Target, a stefin-3-like protein from stingrays (Dasyatidae): MSSTVLKADDKVKDILTKVRPAVEKKCSQKATSFEPIEYRVSEVIGTMYLVKVDTGFTHNYLHVEIYDSPCGGPFLVAQAENNMRNDHLVPLVWRE

Starting design, a 74-residue minibinder: GGYIYYIALIMNYVILLVIDKETGEPVEIDIWRVNRKNKKSVKRAIRRARRILMKKYGVKKKDYPPVIEDKDYQ

Modelled complex:
């Protein structure tokens, strides 16, 4: 995944819109806003997006991982809540 | 006829992608969570993907696709 953080643009807005229902379904509280702030990408057989999303709460920014395959998607693969605006976008870590 | 097979390691996910060569449509998309700092976690997911290729698609061990990974994982 690229270390470069990109400001939200039309590409990530379109991707986020397509997974918005799935993201909102998993949220612990109903978002009052749903705006991408910034994102990172990885292009390896399709594209993985890691997106920071403003939900309208001061201390509840989402980090959302979205996979857009070359032949299907986009898919919401994971999200983390309760981030601060300036928390770094890093890939989510899973315990086995 | 035939299929195209991809196994990818992207961030903390192993992805299996099987595509119908004639139509370009996905036949299978599997995404498994892994702990990329734990080599056993990654190896188990790759074995799982390869087992699916062998059992469901008849892919022999010598024909498994290489695992393609993002080099800038951070």

The site spans target strands carrying Met48, Glu65, Tyr67, Phe75 and Val77, along with loops around Val44 and Cys71 and both ends of the chain. The binder meets it with three strands, their neighboring loops and part of a helix.

All structures and binding outcomes here are computed, not measured. Each variant is compared with the reference, the best design so far, which begins as the starting design.

## Variant 1: N12K and I31A

The binder's Asn12 hydrogen-bonds to the backbone of target Leu92, and its Ile31 lies against target Tyr67 and Val77. What happens with lysine and alanine in their places?

Prediction: The effect is strongly negative, and the binder has no reliable placement. Losing a short hydrogen-bonding side chain or losing hydrophobic bulk could each be responsible.

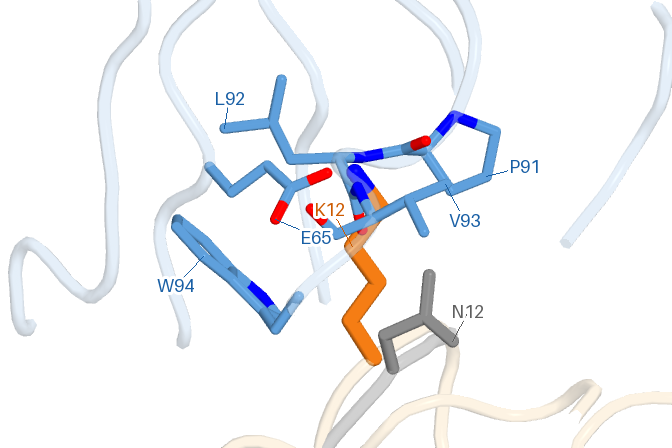
N12K overlaid on the reference pose near target Pro91, Leu92 and Trp94, with the old side chain gray, the new one orange and target residues blue. Dashes in these pictures mark polar contacts in a single prediction; the text counts only contacts that most of the models share.

## Variant 2: M11H and D70E

Binder Met11 touches the target's Met1, Met48, Glu65 and Pro91, while binder Asp70 hydrogen-bonds to the Met1 backbone. How do histidine and glutamate compare?

Prediction: The pair is highly deleterious, leaving the binding mode uncertain. Histidine is stiffer and more polar than methionine, and glutamate reaches farther than aspartate, so either might misfit.

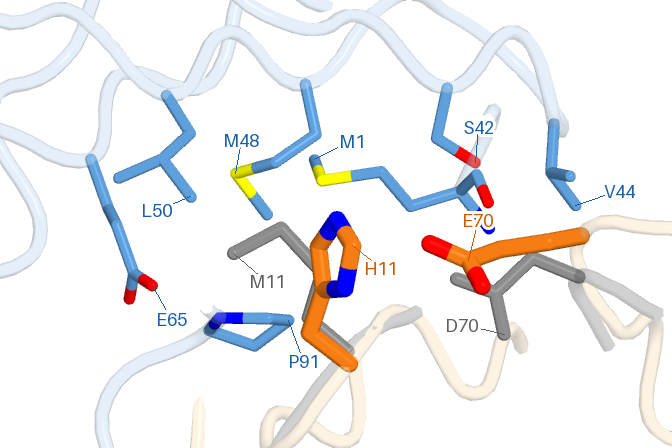
M11H and D70E overlaid on the reference pose, with target Met1, Met48, Glu65 and Pro91.

## Variant 3: Y73F

Tyr73, in a binder loop, rests against target Pro91. What does removing its hydroxyl do?

Prediction: The replacement is neutral and is not kept. Phenylalanine holds the same contact, suggesting that the ring is sufficient.

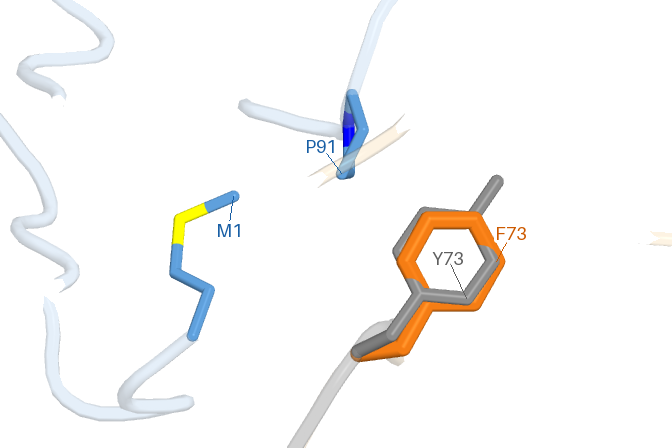
Y73F beside target Met1 and Pro91.

## Variant 4: I10V and L17E

On the binder's first two strands, Ile10 contacts target Val44 and Met48, and Leu17 contacts target Pro70 and Cys71. What comes of shortening one and charging the other?

Prediction: The effect is sharply negative, with no dependable model of the complex. A carboxylate may suit that nonpolar loop poorly, though valine could also leave a gap.

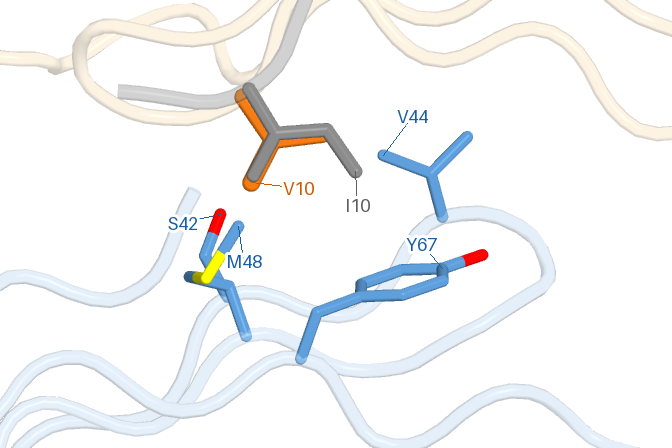
I10V near target Val44, Met48 and Tyr67.

## Variant 5: D70N

Binder Asp70 hydrogen-bonds to the backbone of target Met1. How does its uncharged counterpart fare?

Prediction: Asparagine is strongly deleterious, and the binder's position becomes unclear. Since the shape hardly changes, the negative charge may matter, perhaps because the target's amino terminus is close.

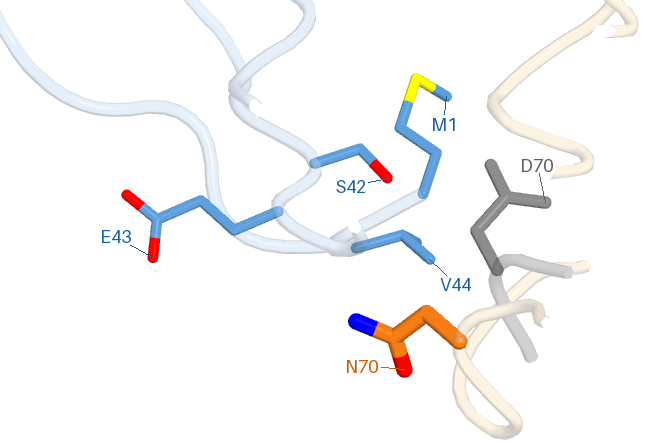
D70N near target Met1, Ser42 and Val44.

## Variant 6: Y13V

Tyr13, on the binder's second strand, contacts the target's Met48, Glu65, Val77 and Trp94 and hydrogen-bonds to Glu65 and Trp94. What if it becomes valine?

Prediction: The effect is negative. Valine still touches Met48 and Val77 but loses Glu65 and Trp94. Tyrosine probably suits this mixed surface because it offers both a long nonpolar face and a polar tip.

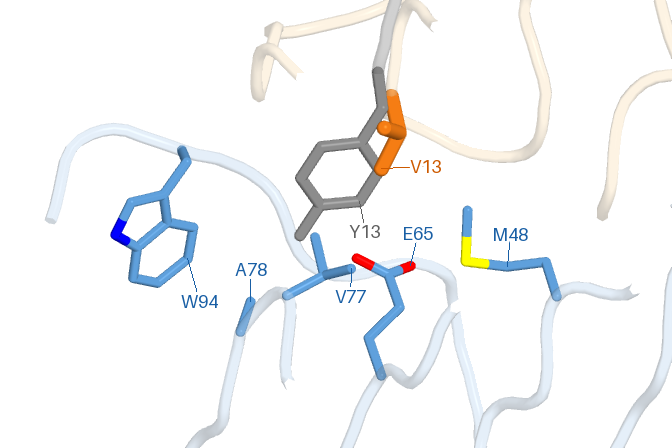
Y13V among target Met48, Glu65, Val77 and Trp94.

## Variant 7: P26I

Pro26 sits in a binder loop against target Cys71. What does isoleucine do here?

Prediction: It is deleterious. Isoleucine reaches Gly72 and Phe75 as well as Cys71, but binder Met11 loses target Pro91 and binder Tyr13 loses target Trp94. The added bulk may shift the binder, trading contacts at one edge for those at another.

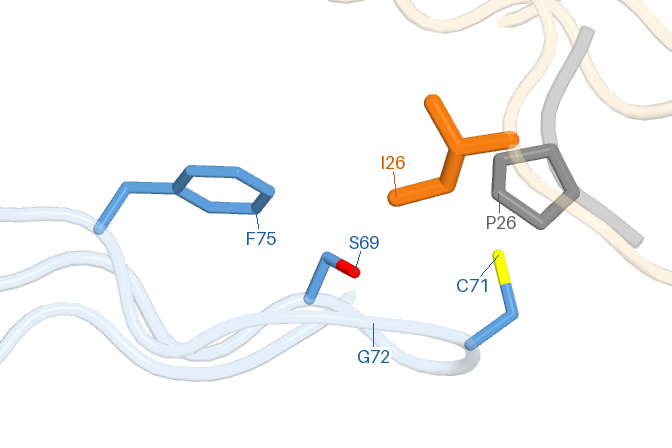
P26I beside target Cys71, Gly72 and Phe75.

## Variant 8: I15V and E69D

Binder Ile15 leans on target Tyr67, and binder Glu69 only grazes target Val44. What follows when each loses a carbon?

Prediction: The combined effect is negative. Val15 still meets Tyr67, while Asp69 has no consistent partner. Thinner coverage of the tyrosine ring is plausible, but neither replacement is isolated.

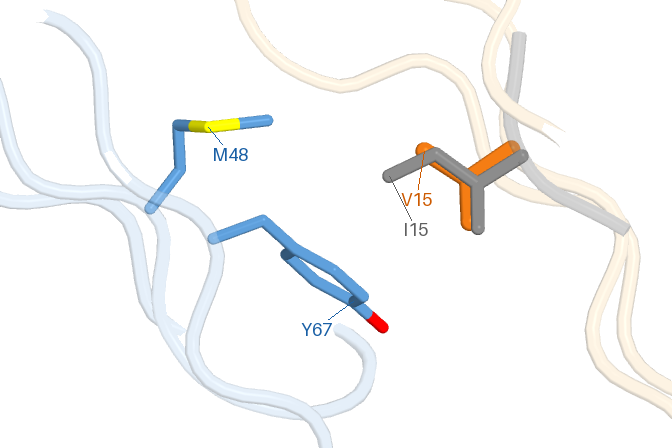
I15V near target Met48 and Tyr67.

## Variant 9: S41G

Ser41, on the binder's helix, hydrogen-bonds to the target's last residue, Glu96. What does glycine change?

Prediction: The replacement is neutral, so the reference stands. The hydrogen bond disappears, as does the salt bridge from binder Arg44 to Glu96. These links to a possibly mobile chain end seem to contribute little.

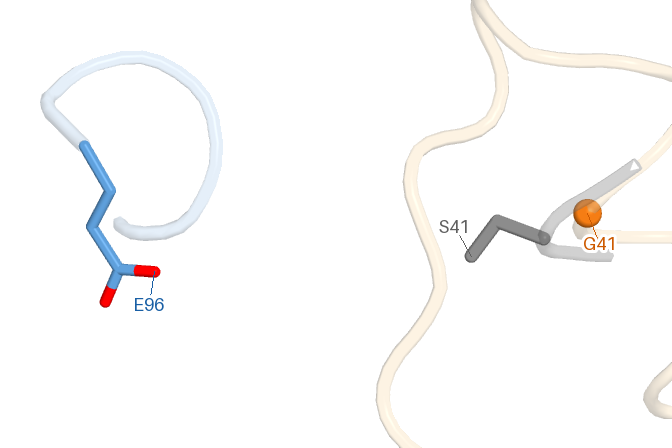
S41G near target Glu96.

## Variant 10: L17Y

Binder Leu17 nestles against the target's Pro70 and Cys71. How does an aromatic ring fare there?

Prediction: The effect is severely negative, and no trustworthy arrangement emerges. Together with the glutamate variant, this suggests a spot suited to a moderately sized, nonpolar side chain.

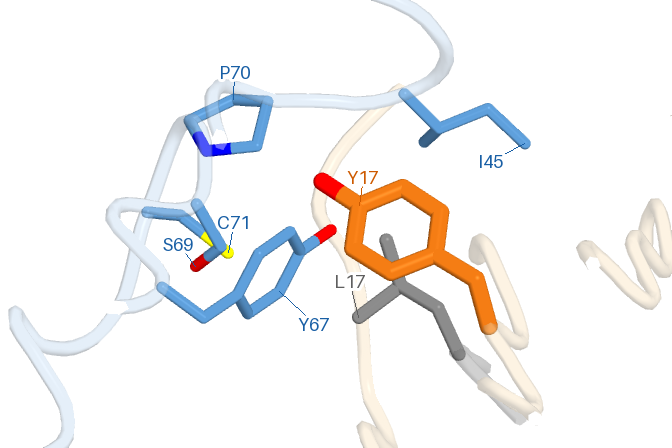
L17Y near target Tyr67, Pro70 and Cys71.

## Variant 11: I15P and D72E

Binder Ile15 contacts target Tyr67, while binder Asp72 touches target Met1 and shares a backbone hydrogen bond with it. What do proline and glutamate bring?

Prediction: Together they are highly deleterious, and the model cannot place the binder with confidence. Proline lacks a backbone NH and may disrupt the second strand, although Glu72 could share the blame.

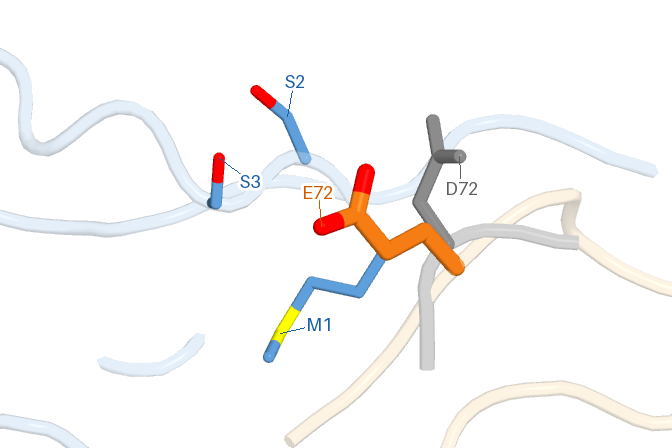
D72E beside target Met1, Ser2 and Ser3.

## Variant 12: Y6V

Tyr6, on the binder's first strand, covers target Ile45. What is the effect of valine?

Prediction: It is strongly negative, with the docking left in doubt. Valine favors strands and is hydrophobic, but it may be too short to replace the ring's surface.

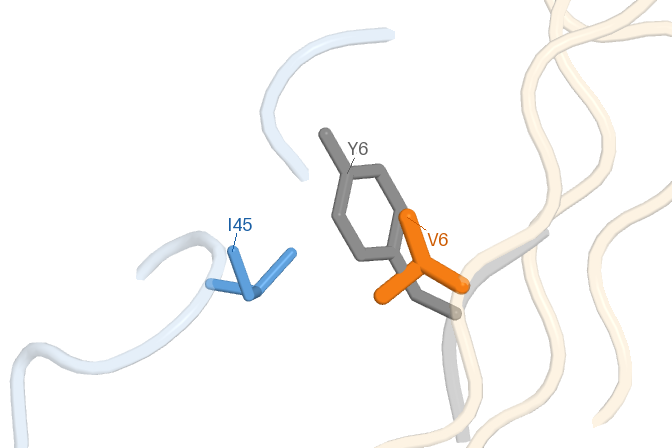
Y6V near target Ile45.

## Variant 13: I10Y

Binder Ile10 fits against the target's Val44 and Met48. How does the larger tyrosine compare?

Prediction: This replacement is very deleterious and yields no convincing complex. The ring probably crowds the site. The earlier valine variant carried a second change, so it cannot show whether a smaller residue is tolerated.

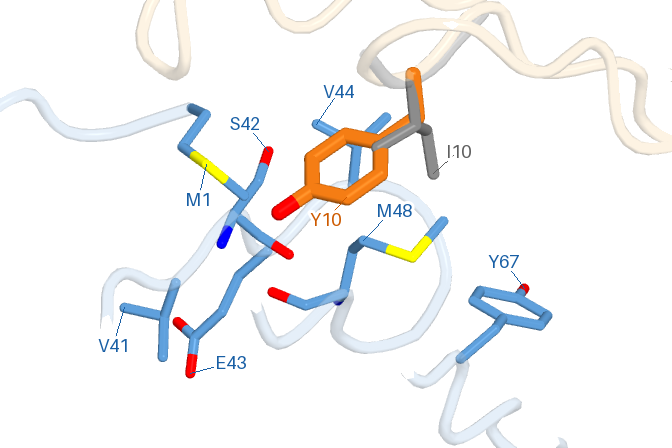
I10Y overlaid on the reference pose, with target Val44, Met48 and Tyr67.

## Variant 14: P26G

Binder Pro26 touches target Cys71. What happens when the side chain is removed altogether?

Prediction: The effect is strongly positive, and this variant becomes the reference. Gly26 forms a backbone-to-backbone hydrogen bond with Cys71. Binder Ile29 gains target Cys71 and Gly72, and binder Ile31 gains target Phe75.

Glycine has the backbone NH that proline lacks. So does isoleucine, which did worse, so glycine's small size and flexibility are probably what let the loops approach.

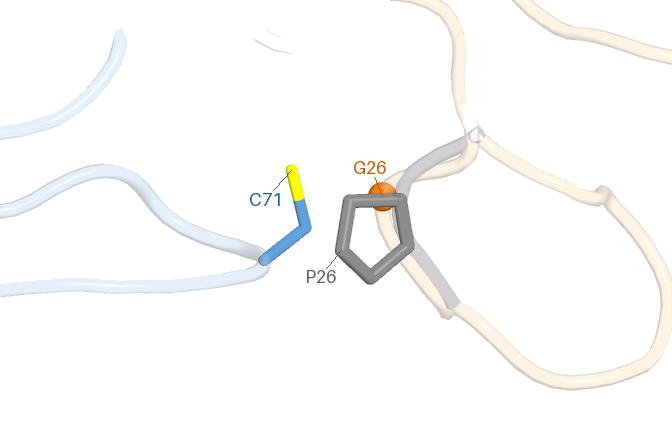
P26G beside target Cys71.

## Variant 15: Y6F

Binder Tyr6 lies over target Ile45. What difference does its hydroxyl make?

Prediction: Phenylalanine is neutral, and the reference keeps tyrosine. The Ile45 contact survives. Set beside the valine result, this points to the ring as the useful feature.

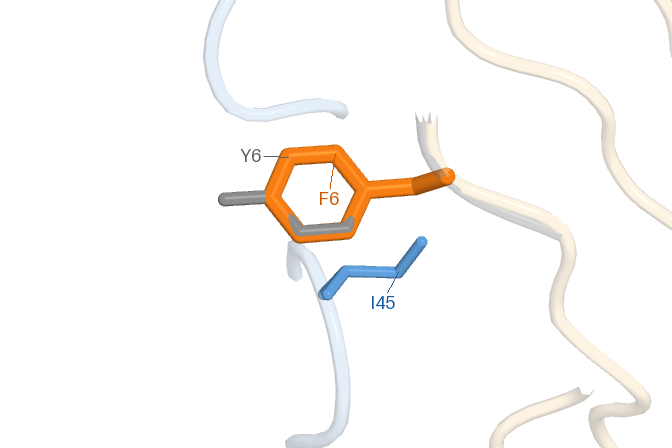
Y6F near target Ile45.

## Variant 16: I4K

Ile4, on the binder's first strand, has no lasting contact with the target. What does lysine do there?

Prediction: It is beneficial and joins P26G in the reference. Lys4 also stays clear of the target. Binder Met11 and Asp70 even lose links to target Met1, and binder Ile31 loses target Phe75, so the contacts do not explain the gain.

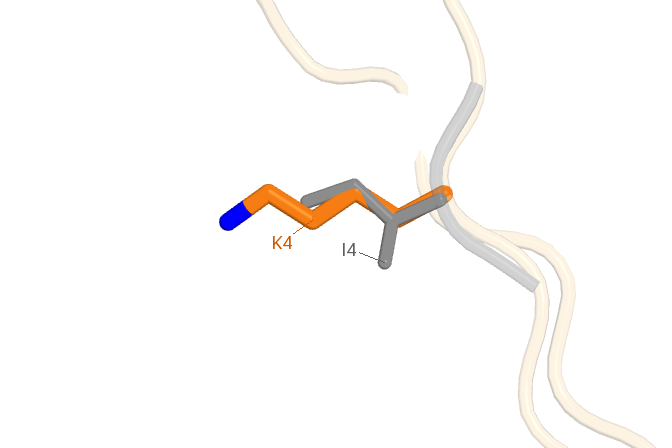
I4K, with no target residue near enough to draw.

## Variant 17: R33L and R44S

Arg33, on the binder's third strand, lies against target Trp94, while binder Arg44 now only brushes target Glu96. What follows from replacing both arginines?

Prediction: The effect is strongly negative. Neither new residue keeps a steady target contact, and binder Tyr13 loses its hold on Trp94 too. Arg33 may help position the tryptophan, as arginine stacks well on aromatic rings, but a role for Arg44 cannot be excluded.

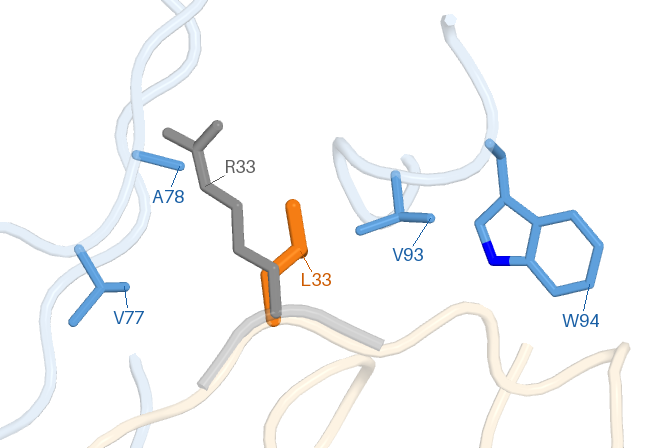
R33L near target Val77, Ala78 and Trp94.

## Variant 18: I68Q and Y73F

In the binder's tail, Ile68 contacts target Val44, and Tyr73 now makes only faint contact with target Pro91. How do glutamine and phenylalanine fare together?

Prediction: The pair is beneficial, and both are kept. Gln68 meets target Ile45 instead of Val44, while Phe73 contacts target Met1 and Pro91. Binder Ala8 gains Ile45 as binder Leu17 loses it. The tail may settle more comfortably. Y73F alone was neutral, but on an earlier reference, so the credit cannot be assigned to glutamine alone.

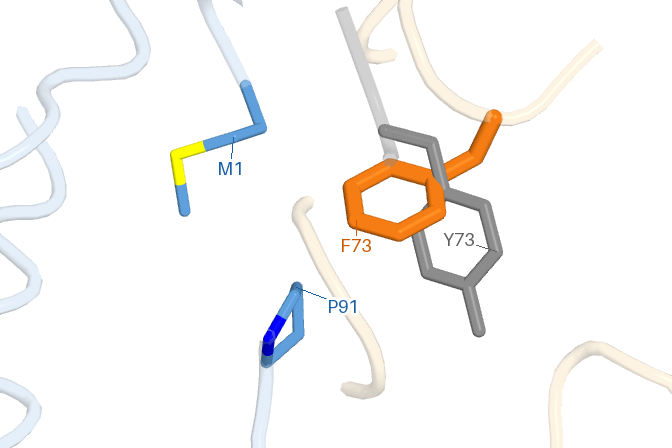
Y73F beside target Met1 and Pro91.

## What the target wants

The best design carries I4K, P26G, I68Q and Y73F. It is predicted to bind far better than the starting design, with a confidently modelled interface.

Final sequence: GGYKYYIALIMNYVILLVIDKETGEGVEIDIWRVNRKNKKSVKRAIRRARRILMKKYGVKKKDYPPVQEDKDFQ

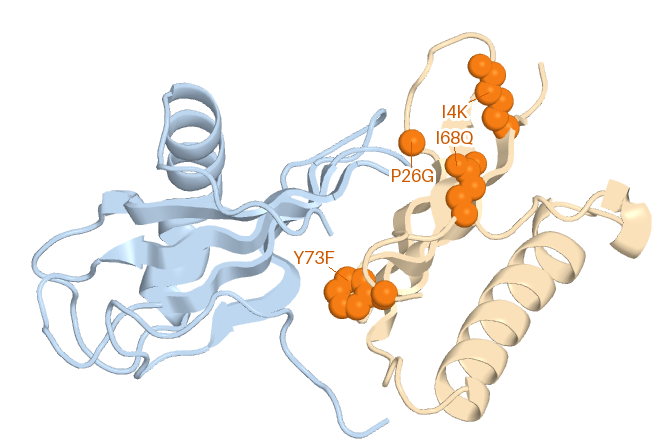
The final complex, with the target pale blue, the binder pale orange and side chains that differ from the start as orange spheres.

The predictions favor a closely fitted, largely hydrophobic binder face. That means an aromatic ring at position 6 over target Ile45, isoleucine at 10 against target Val44 and Met48, and leucine at 17 by target Pro70. Binder Tyr13 adds hydrogen bonds to target Glu65 and Trp94, and binder Asp70 supplies a short acidic side chain near target Met1. The largest predicted gain comes from glycine at 26, whose backbone pairs with target Cys71.

Lys4 is favored for unclear reasons, as is Gln68 together with Phe73. Binder Met11, Asn12, Ile15, Ile31 and Arg33 look worth keeping, though they were changed only in pairs. Binder Ser41's link to target Glu96 appears dispensable.

The predictions argue against valine at 6 or 13, tyrosine at 10 or 17, isoleucine at 26 and asparagine at 70. On this surface, they favor side chains matched to the available space over ones that simply touch more of the target.